# Designing a Minibinder Against an AfsR/SARP Regulator

The target is an AfsR/SARP family transcriptional regulator from Actinomadura, possibly one domain of it. Every structure, contact and binding effect described here is a computer's prediction, not a laboratory measurement.

Target sequence: MAGLEFRLFGPLEVADATGRILDLGVRKQRALAAMLATEPGRVVSLDRLVEELWEGDPPAGATRTLQAYIAHLRRVLEPDRPPRTPPATLLTRDPGYLLAVAPGQVDLERFAAGAAEGRAALARGAHREALAALDRALELWRG

Starting design, 89 residues: DRRERFFEAFQEILRDLDRLLDGDGGFSDHWYAAFEPIVALLRQVKPLIRAEAEGEVDRRDVLELLERLDFYLGRIVERMRFRRRRRRR

Predicted starting complex, target first:
Amino acid sequence: MAGLEFRLFGPLEVADATGRILDLGVRKQRALAAMLATEPGRVVSLDRLVEELWEGDPPAGATRTLQAYIAHLRRVLEPDRPPRTPPATLLTRDPGYLLAVAPGQVDLERFAAGAAEGRAALARGAHREALAALDRALELWRG
Amino acid sequence: DRRERFFEAFQEILRDLDRLLDGDGGFSDHWYAAFEPIVALLRQVKPLIRAEAEGEVDRRDVLELLERLDFYLGRIVERMRFRRRRRRR
């Protein structure tokens, strides 16, 4: 959990504590990671993940495939996790899964918070503070 | 005049949003392109904040632009979460 950074405000990336970019896998595996990262700390139901990953038309075996994607992401996100230890970052929480990261670990959440800080500062007339907050938010953009 | 140009840009984002987000049939590595107009507009807000500090622009107008920008950002993020489409035929 600590040290992972989920980057959605630009090409999708996940960096570990050393700054290394993790290989999340194929398109649906990357989509799964992105969906979970837009709801950090919140359970996203298995039914909803299946519905969204297959755009309302899941094939037979979609649930099993999703579970395989989850297993893959767990290996990528926690490569040093000992065998038979429970995962700490991507958790099973009935009725689905939860990415156990703070909003500060997701660049899109930091951008939104920085823009909101800028607006609040402007509402108070604190112009330099507002500009600084917007500058920090804009620095998150990697596109 | 500048405010009108900002509102026109927001309206274009809305008109393009469904096309941009629906065109590849799901999340792709290029979804971040939907944020580019948000970034461009926020960059334009900075000189408006400076102009407001000098009394040349109404604070309420700049606050409204920031509020609208936040709204469109939320719409984009919601589409990343809920990508269901109406059937087209």
């Amino acid at each position: 959990m600590a040290g992972l950074e989920f980057r959605l405000f630009g090409p999708l990336e996940v960096a570990d504590a050393t700054g290394r970019i993790l290989d999340l896998g194929v398109r649906k595996q990357r989509a799964l990671a992105a969906m979970l990262a837009t709801e950090p700390g919140r359970v996203v139901s298995l039914d909803r993940l299946v519905e969204e990953l297959w755009e309302g038309d899941p094939p037979a075996g979609a649930t099993r495939t999703l579970q395989a994607y989850i297993a893959h992401l767990r290996r990528v996100l926690e490569p040093d996790r000992p065998p038979r230890t429970p995962p700490a970052t991507l958790l099973t929480r009935d009725p689905g899964y939860l990415l156990a990261v703070a909003p500060g670990q997701v660049d899109l959440e930091r951008f939104a918070a920085g823009a909101a800080e800028g607006r609040a500062a402007l509402a108070r007339g604190a112009h330099r503070e507002a500009l600084a907050a917007l500058d920090r938010a804009l620095e998150l953009w990697r596109g | 005049d500048r405010r009108e140009r900002f509102f026109e840009a927001f309206q274009e984002i809305l008109r393009d949003l469904d096309r941009l987000l629906d065109g590849d049939g799901g999340f792709s590595d290029h979804w971040y392109a939907a944020f580019e107009p948000i970034v461009a507009l926020l960059r334009q807000v900075k000189p408006l904040i400076r102009a407001e500090a000098e009394g040349e622009v109404d604070r309420r107008d700049v606050l409204e632009l920031l509020e609208r920008l936040d709204f469109y950002l939320g719409r984009i993020v919601e589409r990343m979460r809920f990508r269901r489409r109406r059937r087209r035929r």

## How the starting design sits

The binder's helix 2 supplies most of the interface. Its F35 and V39 cover the target's F9 and W141, I38 and L42 reach F111, and L42 also meets L134 and L138. Further along, I49 lies against L122, H127 and L131, while K46 forms a salt bridge with D135. Helix 3 adds V62, L63 and L66 around the target's R119 and L122. In the loop before helix 2, F27 rests on A31 and A34, and D29 pairs with R30. At the far end of helix 3, R81 hydrogen-bonds to T38 but sits near R42, which is also positive. This design is the first baseline.

## Helix 3, the tail and the loop before helix 2

What happens when helix 3 takes L66→E and R81→K, and the tail takes F82→E?

Result: this candidate scores far below the baseline, which stays. E66 moves from the target's R119 to L122, K81 only grazes T38, E39 and R48 without R81's hydrogen bonds, and E82 loses touch with R48. One plausible factor is the charged E66 against greasy L122, but the three substitutions are not separated.

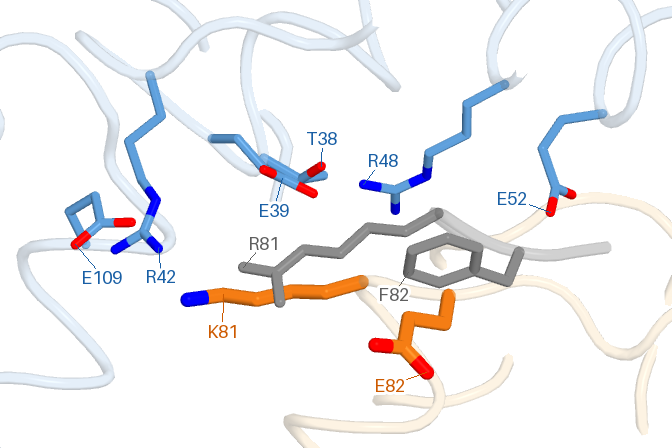
Close-up of R81→K and F82→E near target residues T38, E39, R42, R48 and E52, with the old side chain gray, the new one orange and the target blue. In every panel, a dashed line is a polar contact in that particular model; a bond that most other predictions lack is treated as absent in the text.

Can the loop take F27→V while the tail takes R84→H?

Result: the predicted effect is neutral, and the baseline stays. V27 still touches the target's A31 but gives up A34 and the backbone hydrogen bond to R27. H84 swaps its backbone hydrogen bond to E52 for contact with E55. The contacts do not show why these losses cost nothing.

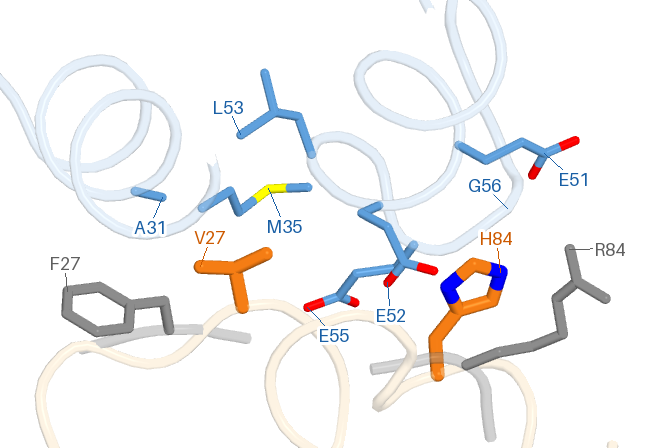
Close-up of F27→V and R84→H near target residues A31, M35, E52 and E55.

## The greasy face of helix 2 and its neighbors

How does the interface respond to L42→V in helix 2 together with R59→Q and L66→K in helix 3?

Result: predicted affinity is far lower, so the baseline stays. V42 keeps the target's L134 and L138 but no longer reaches F111. Q59 loses L122, K66 merely brushes L122 and A123, and neighboring L63 drops all its contacts. D70 gains a salt bridge with R119, and F82 gains M35. The likely problem is lost greasy contact that the new charge pair does not repay, though no single substitution can be blamed.

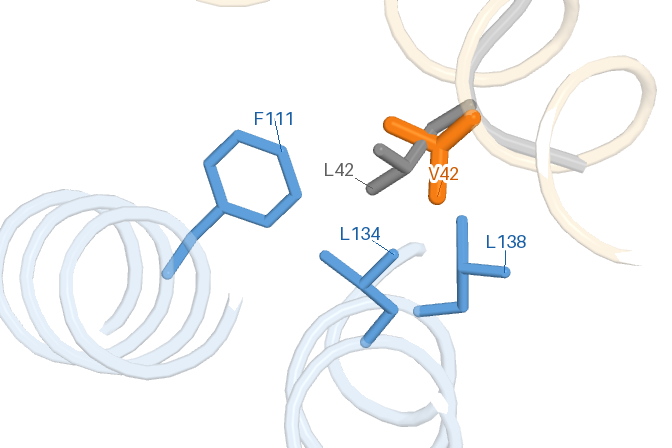
Close-up of L42→V near target residues F111, L134 and L138.

What if helix 2 carries I38→N and V39→A, and helix 3 carries M80→I?

Result: the predicted effect is strongly negative, and the baseline stays. N38 still lies on the target's F111, but as a polar side chain. A39 loses F9 and W141, leaving only light contact with F111 and L138, and I80 just skims T38 and E52. Less greasy surface facing these aromatic residues is a reasonable inference, with the shares of the three unknown.

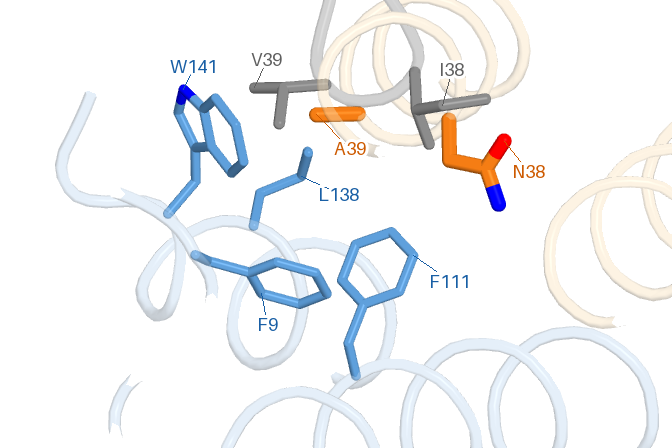
Close-up of V39→A and I38→N near target residues F9, F111, L138 and W141.

Does trimming helix 2 with I49→V matter when M80→L and F82→H come along?

Result: this candidate scores level with the baseline, which is kept. V49 holds the same three target residues as I49: L122, H127 and L131. H82 remains on R48, while L80 lets go of T38. Valine is only slightly smaller than isoleucine and just as greasy, which probably explains why position 49 tolerates it.

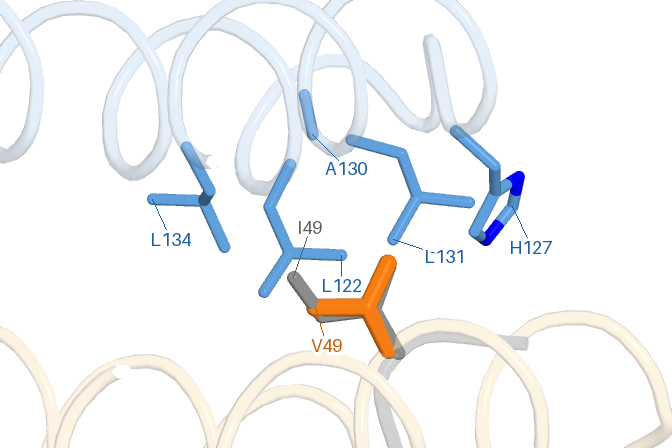
Close-up of I49→V near target residues L122, H127, A130, L131 and L134.

## The W141 edge and the loop beside R30

Can helix 2 swap two acids, with E36→V and E52→R?

Result: predicted affinity is essentially unchanged, and the baseline stays. V36 keeps E36's place against the target's W141. R52 loses the hydrogen bond to H127, A53 also leaves H127, and Y32 leaves W141, while R50 picks up L131. A greasy valine plausibly suits an aromatic neighbor, but the contacts do not fully explain the even score.

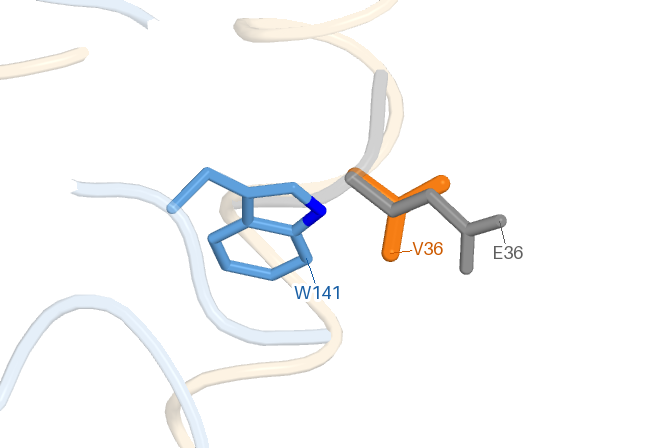
Close-up of E36→V near target residue W141.

What does F35→L in helix 2 do, paired with R83→A in the tail?

Result: no predicted difference emerges, and the baseline stays. L35 touches the same target residues as F35, namely F9, L108 and W141, though Y32 loses W141. A83 keeps the hydrogen bond to E52, as expected of a bond made by the binder's backbone, and removes a positive charge near R27. At position 35, greasiness seems to matter more than an aromatic ring.

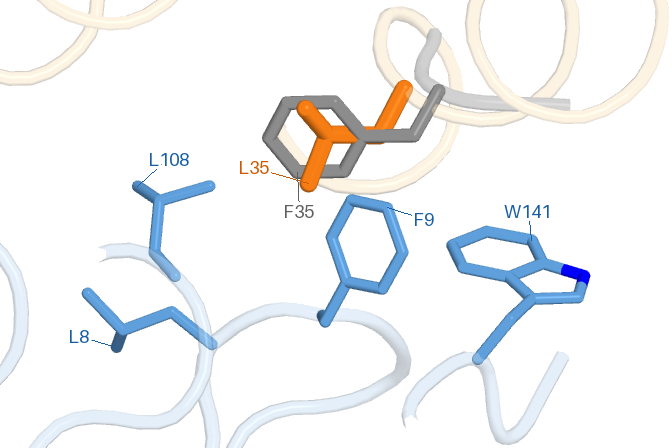
Close-up of F35→L near target residues L8, F9, L108 and W141.

Can the loop exchange charge for grease, with D24→G and D29→L?

Result: the score matches the baseline, which remains in place. Position 24 is clear of the target before and after. L29 gives up the salt bridge with the target's R30 and instead lies against R27, R30 and A31. This new contact may offset the lost charge pairing.

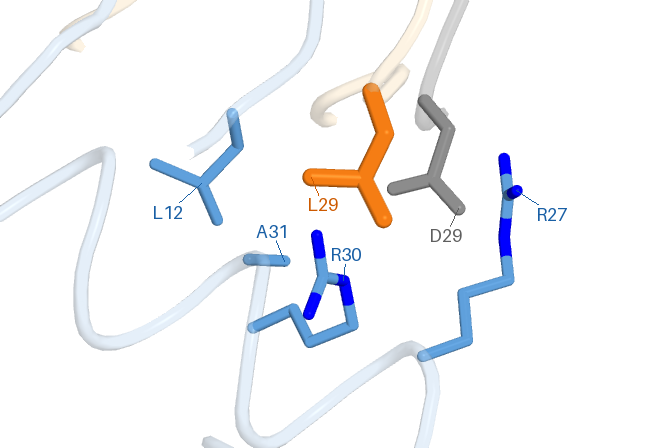
Close-up of D29→L near target residues L12, R27, R30 and A31.

## The R48 corner, helix 2 and the loop

What follows from V39→F in helix 2, R81→I at the end of helix 3 and F82→Y in the tail?

Result: the predicted effect is flat, and the baseline stays. F39 spreads over the target's F9, F111, L138 and W141, but F35 loses W141. I81 trades its T38 and E39 contacts for M35 and R48, with a backbone hydrogen bond to R48, where Y82 also rests. W31, V45 and L73 each gain a contact as well. More contacts do not bring a better score here, and the list does not say why.

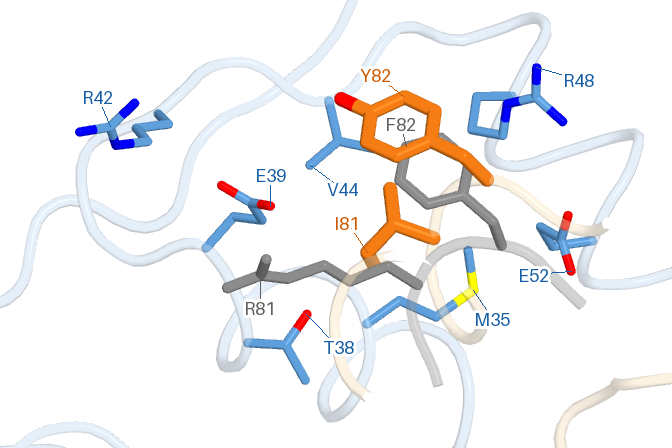
Close-up of R81→I and F82→Y near target residues M35, T38, E39, R42, R48 and E52.

Does acid length matter at D29→E in the loop and E52→D in helix 2, with R84→K in the tail?

Result: this candidate is predicted to bind about as well as the baseline, which stays. E29 retains the salt bridge with the target's R30, and D52 retains the hydrogen bond to H127. K84 loses its backbone hydrogen bond to E52, while A53 gains one to H127. Keeping an acid at both 29 and 52 probably preserves what matters there.

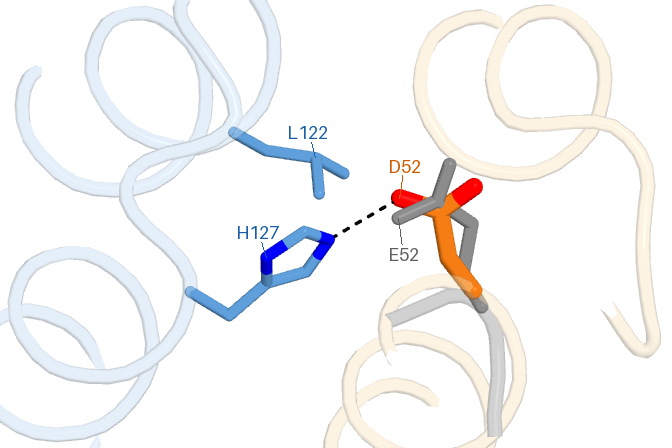
Close-up of E52→D near target residues L122 and H127.

What happens with a flexible side chain in the loop, F27→M, and an aromatic one in helix 3, R59→F?

Result: predicted affinity holds steady, and the baseline stays. M27 loses all lasting contact with the target, F59 barely meets L122, and Y32 leaves W141. In partial exchange, D29 gains a salt bridge with R27 and E52 rests on H127. That extra charge pairing may help to balance the losses.

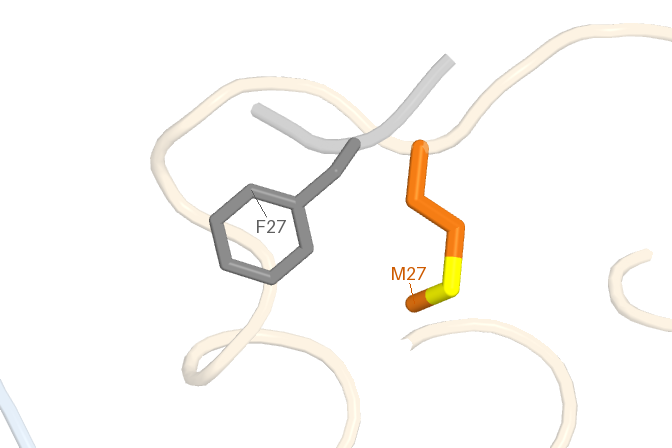
Close-up of F27→M, with the old binder laid onto the new pose and no target residue close enough to be drawn.

How do R81→I and F82→Y behave as a pair, with V39 left alone?

Result: the predicted effect is positive, and this candidate becomes the new baseline. I81 gives up R81's hydrogen bonds but stays against the target's T38 and E39. Y82 stays on R48 and adds a hydrogen bond to it. Removing a positive charge near R42 may help, though the pair's shares are unresolved. Adding V39→F to this same pair, as seen earlier, leaves no gain, so phenylalanine at 39 appears to cost something.

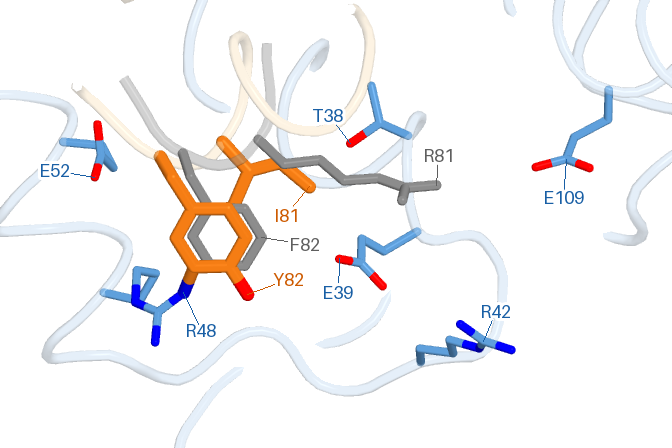
Close-up of R81→I and F82→Y near target residues T38, E39, R42, R48 and E52.

## Helix 3 beside R119 and L122, and the loop again

Can helix 3 become greasier through V62→I and E67→F?

Result: this candidate scores neither above nor below the new baseline, which stays. I62 keeps to the target's L122, and F67 keeps to R119. The R59 side chain gains a hydrogen bond to the backbone of L122. Isoleucine closely resembles valine, so the tolerance at 62 is unsurprising.

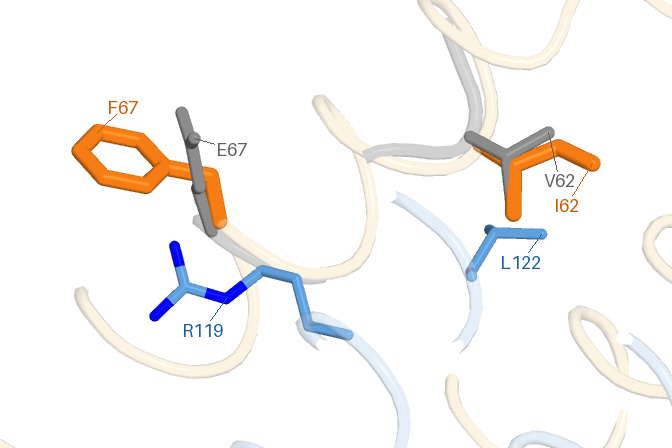
Close-up of V62→I and E67→F near target residues R119 and L122.

What does proline do inside two helices, at E52→P and L66→P?

Result: predicted affinity falls far below the baseline, which stays. P52 touches the target's H127 without the hydrogen bond, and P66 shifts from R119 to L122. Elsewhere, I38 loses F111, L42 loses L134, and F27 trades R30 for M35. Proline tends to disrupt helices, a likely reason for the drop, but either position could be responsible.

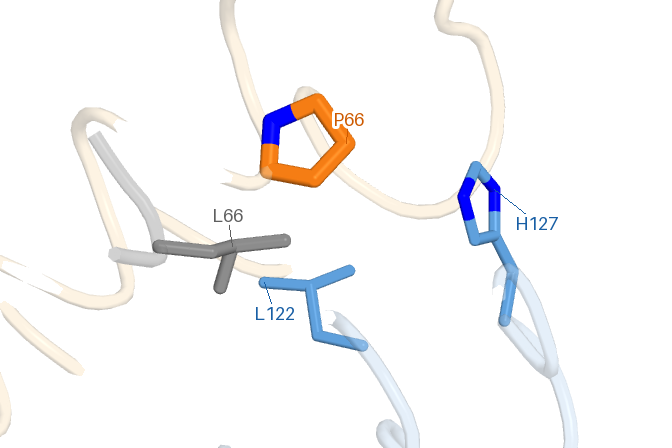
Close-up of L66→P near target residues L122 and H127, with the old binder laid onto the new pose.

Is there room for a larger side chain at L66→F in helix 3, alongside R50→K in helix 2?

Result: the prediction is a tie, and the baseline stays. F66 reaches the target's A115, G118, R119 and L134, and K50 settles on L131. V45 also gains L134, and R59 gains a hydrogen bond to the backbone of L122. Position 66 seems to accept another greasy side chain, yet the added contact earns no predicted gain.

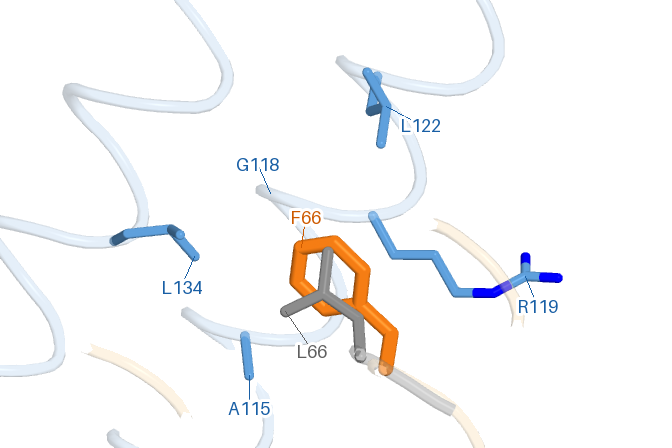
Close-up of L66→F near target residues A115, G118, R119, L122 and L134.

What if the loop takes F27→W and D29→E while helix 2 takes V39→F?

Result: the predicted effect is nil, and the baseline stays. W27 keeps the target's R30, A31 and A34 and adds L12, but loses the backbone hydrogen bond to R27. E29 keeps its salt bridge with R30. F39 again spreads across F9, F111, L138 and W141, while F35 loses L108 and W141. That displacement may cancel gains elsewhere.

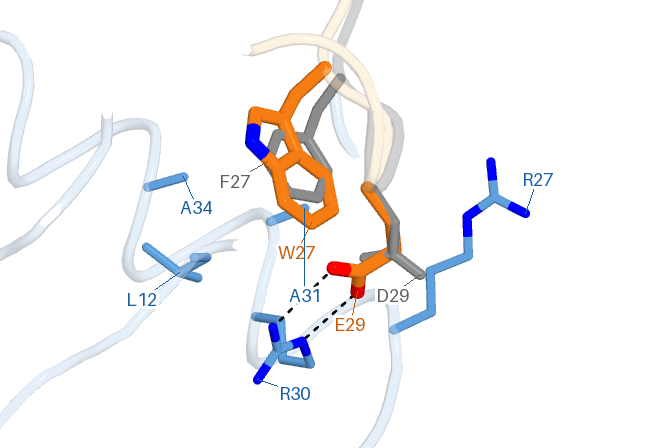
Close-up of F27→W and D29→E near target residues L12, R27, R30, A31 and A34.

How does F27→W fare with I49→V in helix 2 and E12→D in helix 1?

Result: this candidate scores above the baseline and replaces it. W27 covers the target's R30, A31 and A34, again without the backbone hydrogen bond to R27. V49 holds L122, H127 and L131 as before, and position 12 touches nothing in either form. V45 gains L134, R59 bonds to the backbone of L122, and L63 gains a backbone hydrogen bond to R119, while Y82 loses its bond to R48. Tryptophan's broad greasy surface may suit the alanines, but the three substitutions share the credit.

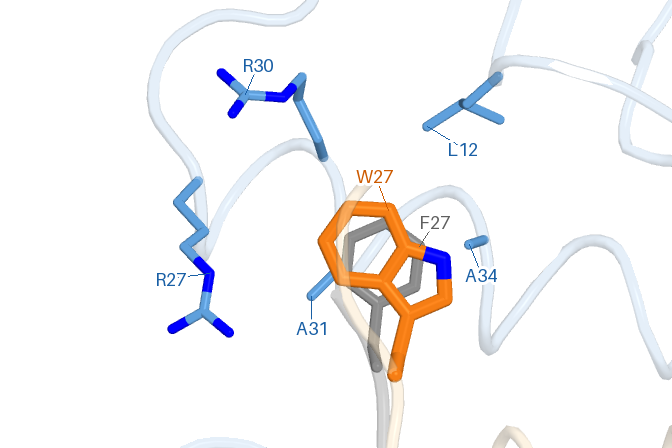
Close-up of F27→W near target residues L12, R27, R30, A31 and A34.

## The overall best design

The best-scoring design is this last baseline. It differs from the start by E12→D, F27→W, I49→V, R81→I and F82→Y, and its interface is predicted with confidence.

Final design: DRRERFFEAFQDILRDLDRLLDGDGGWSDHWYAAFEPIVALLRQVKPLVRAEAEGEVDRRDVLELLERLDFYLGRIVERMIYRRRRRRR

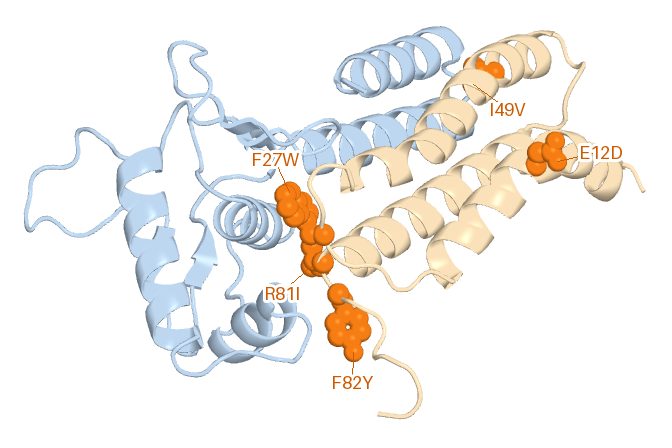
The whole final complex, with the target pale blue, the binder pale orange and the side chains that differ from the start shown as orange spheres.

## What this target wants from a binder

The predictions favor a greasy helix 2 face against the target's F9, F111, L134, L138 and W141. Positions 35, 38, 39 and 42 carry it. Leucine works at 35, while valine looks best at 39: alanine appears in a much weaker candidate, and phenylalanine brings no gain. Asparagine at 38 and valine at 42 also appear only in much weaker candidates, so both are risky though unproven as causes.

Near L122, H127 and L131, position 49 suits isoleucine or valine. Position 66 in helix 3 takes leucine or phenylalanine. Glutamate, lysine and proline there all occur in candidates that score far lower, always with other substitutions, so they are best avoided.

The loop is more forgiving. Position 27 tolerates several greasy side chains, with tryptophan part of the best design. At 29, an acid can pair with R30, though leucine scores equally well. At 52, aspartate and even arginine are tolerated, so the hydrogen bond to H127 seems helpful at most, while proline is a poor bet.

Near T38, R42 and R48, the predictions favor isoleucine at 81 with tyrosine at 82, a pairing tested only together. Across the interface, extra contacts alone do not guarantee a better score.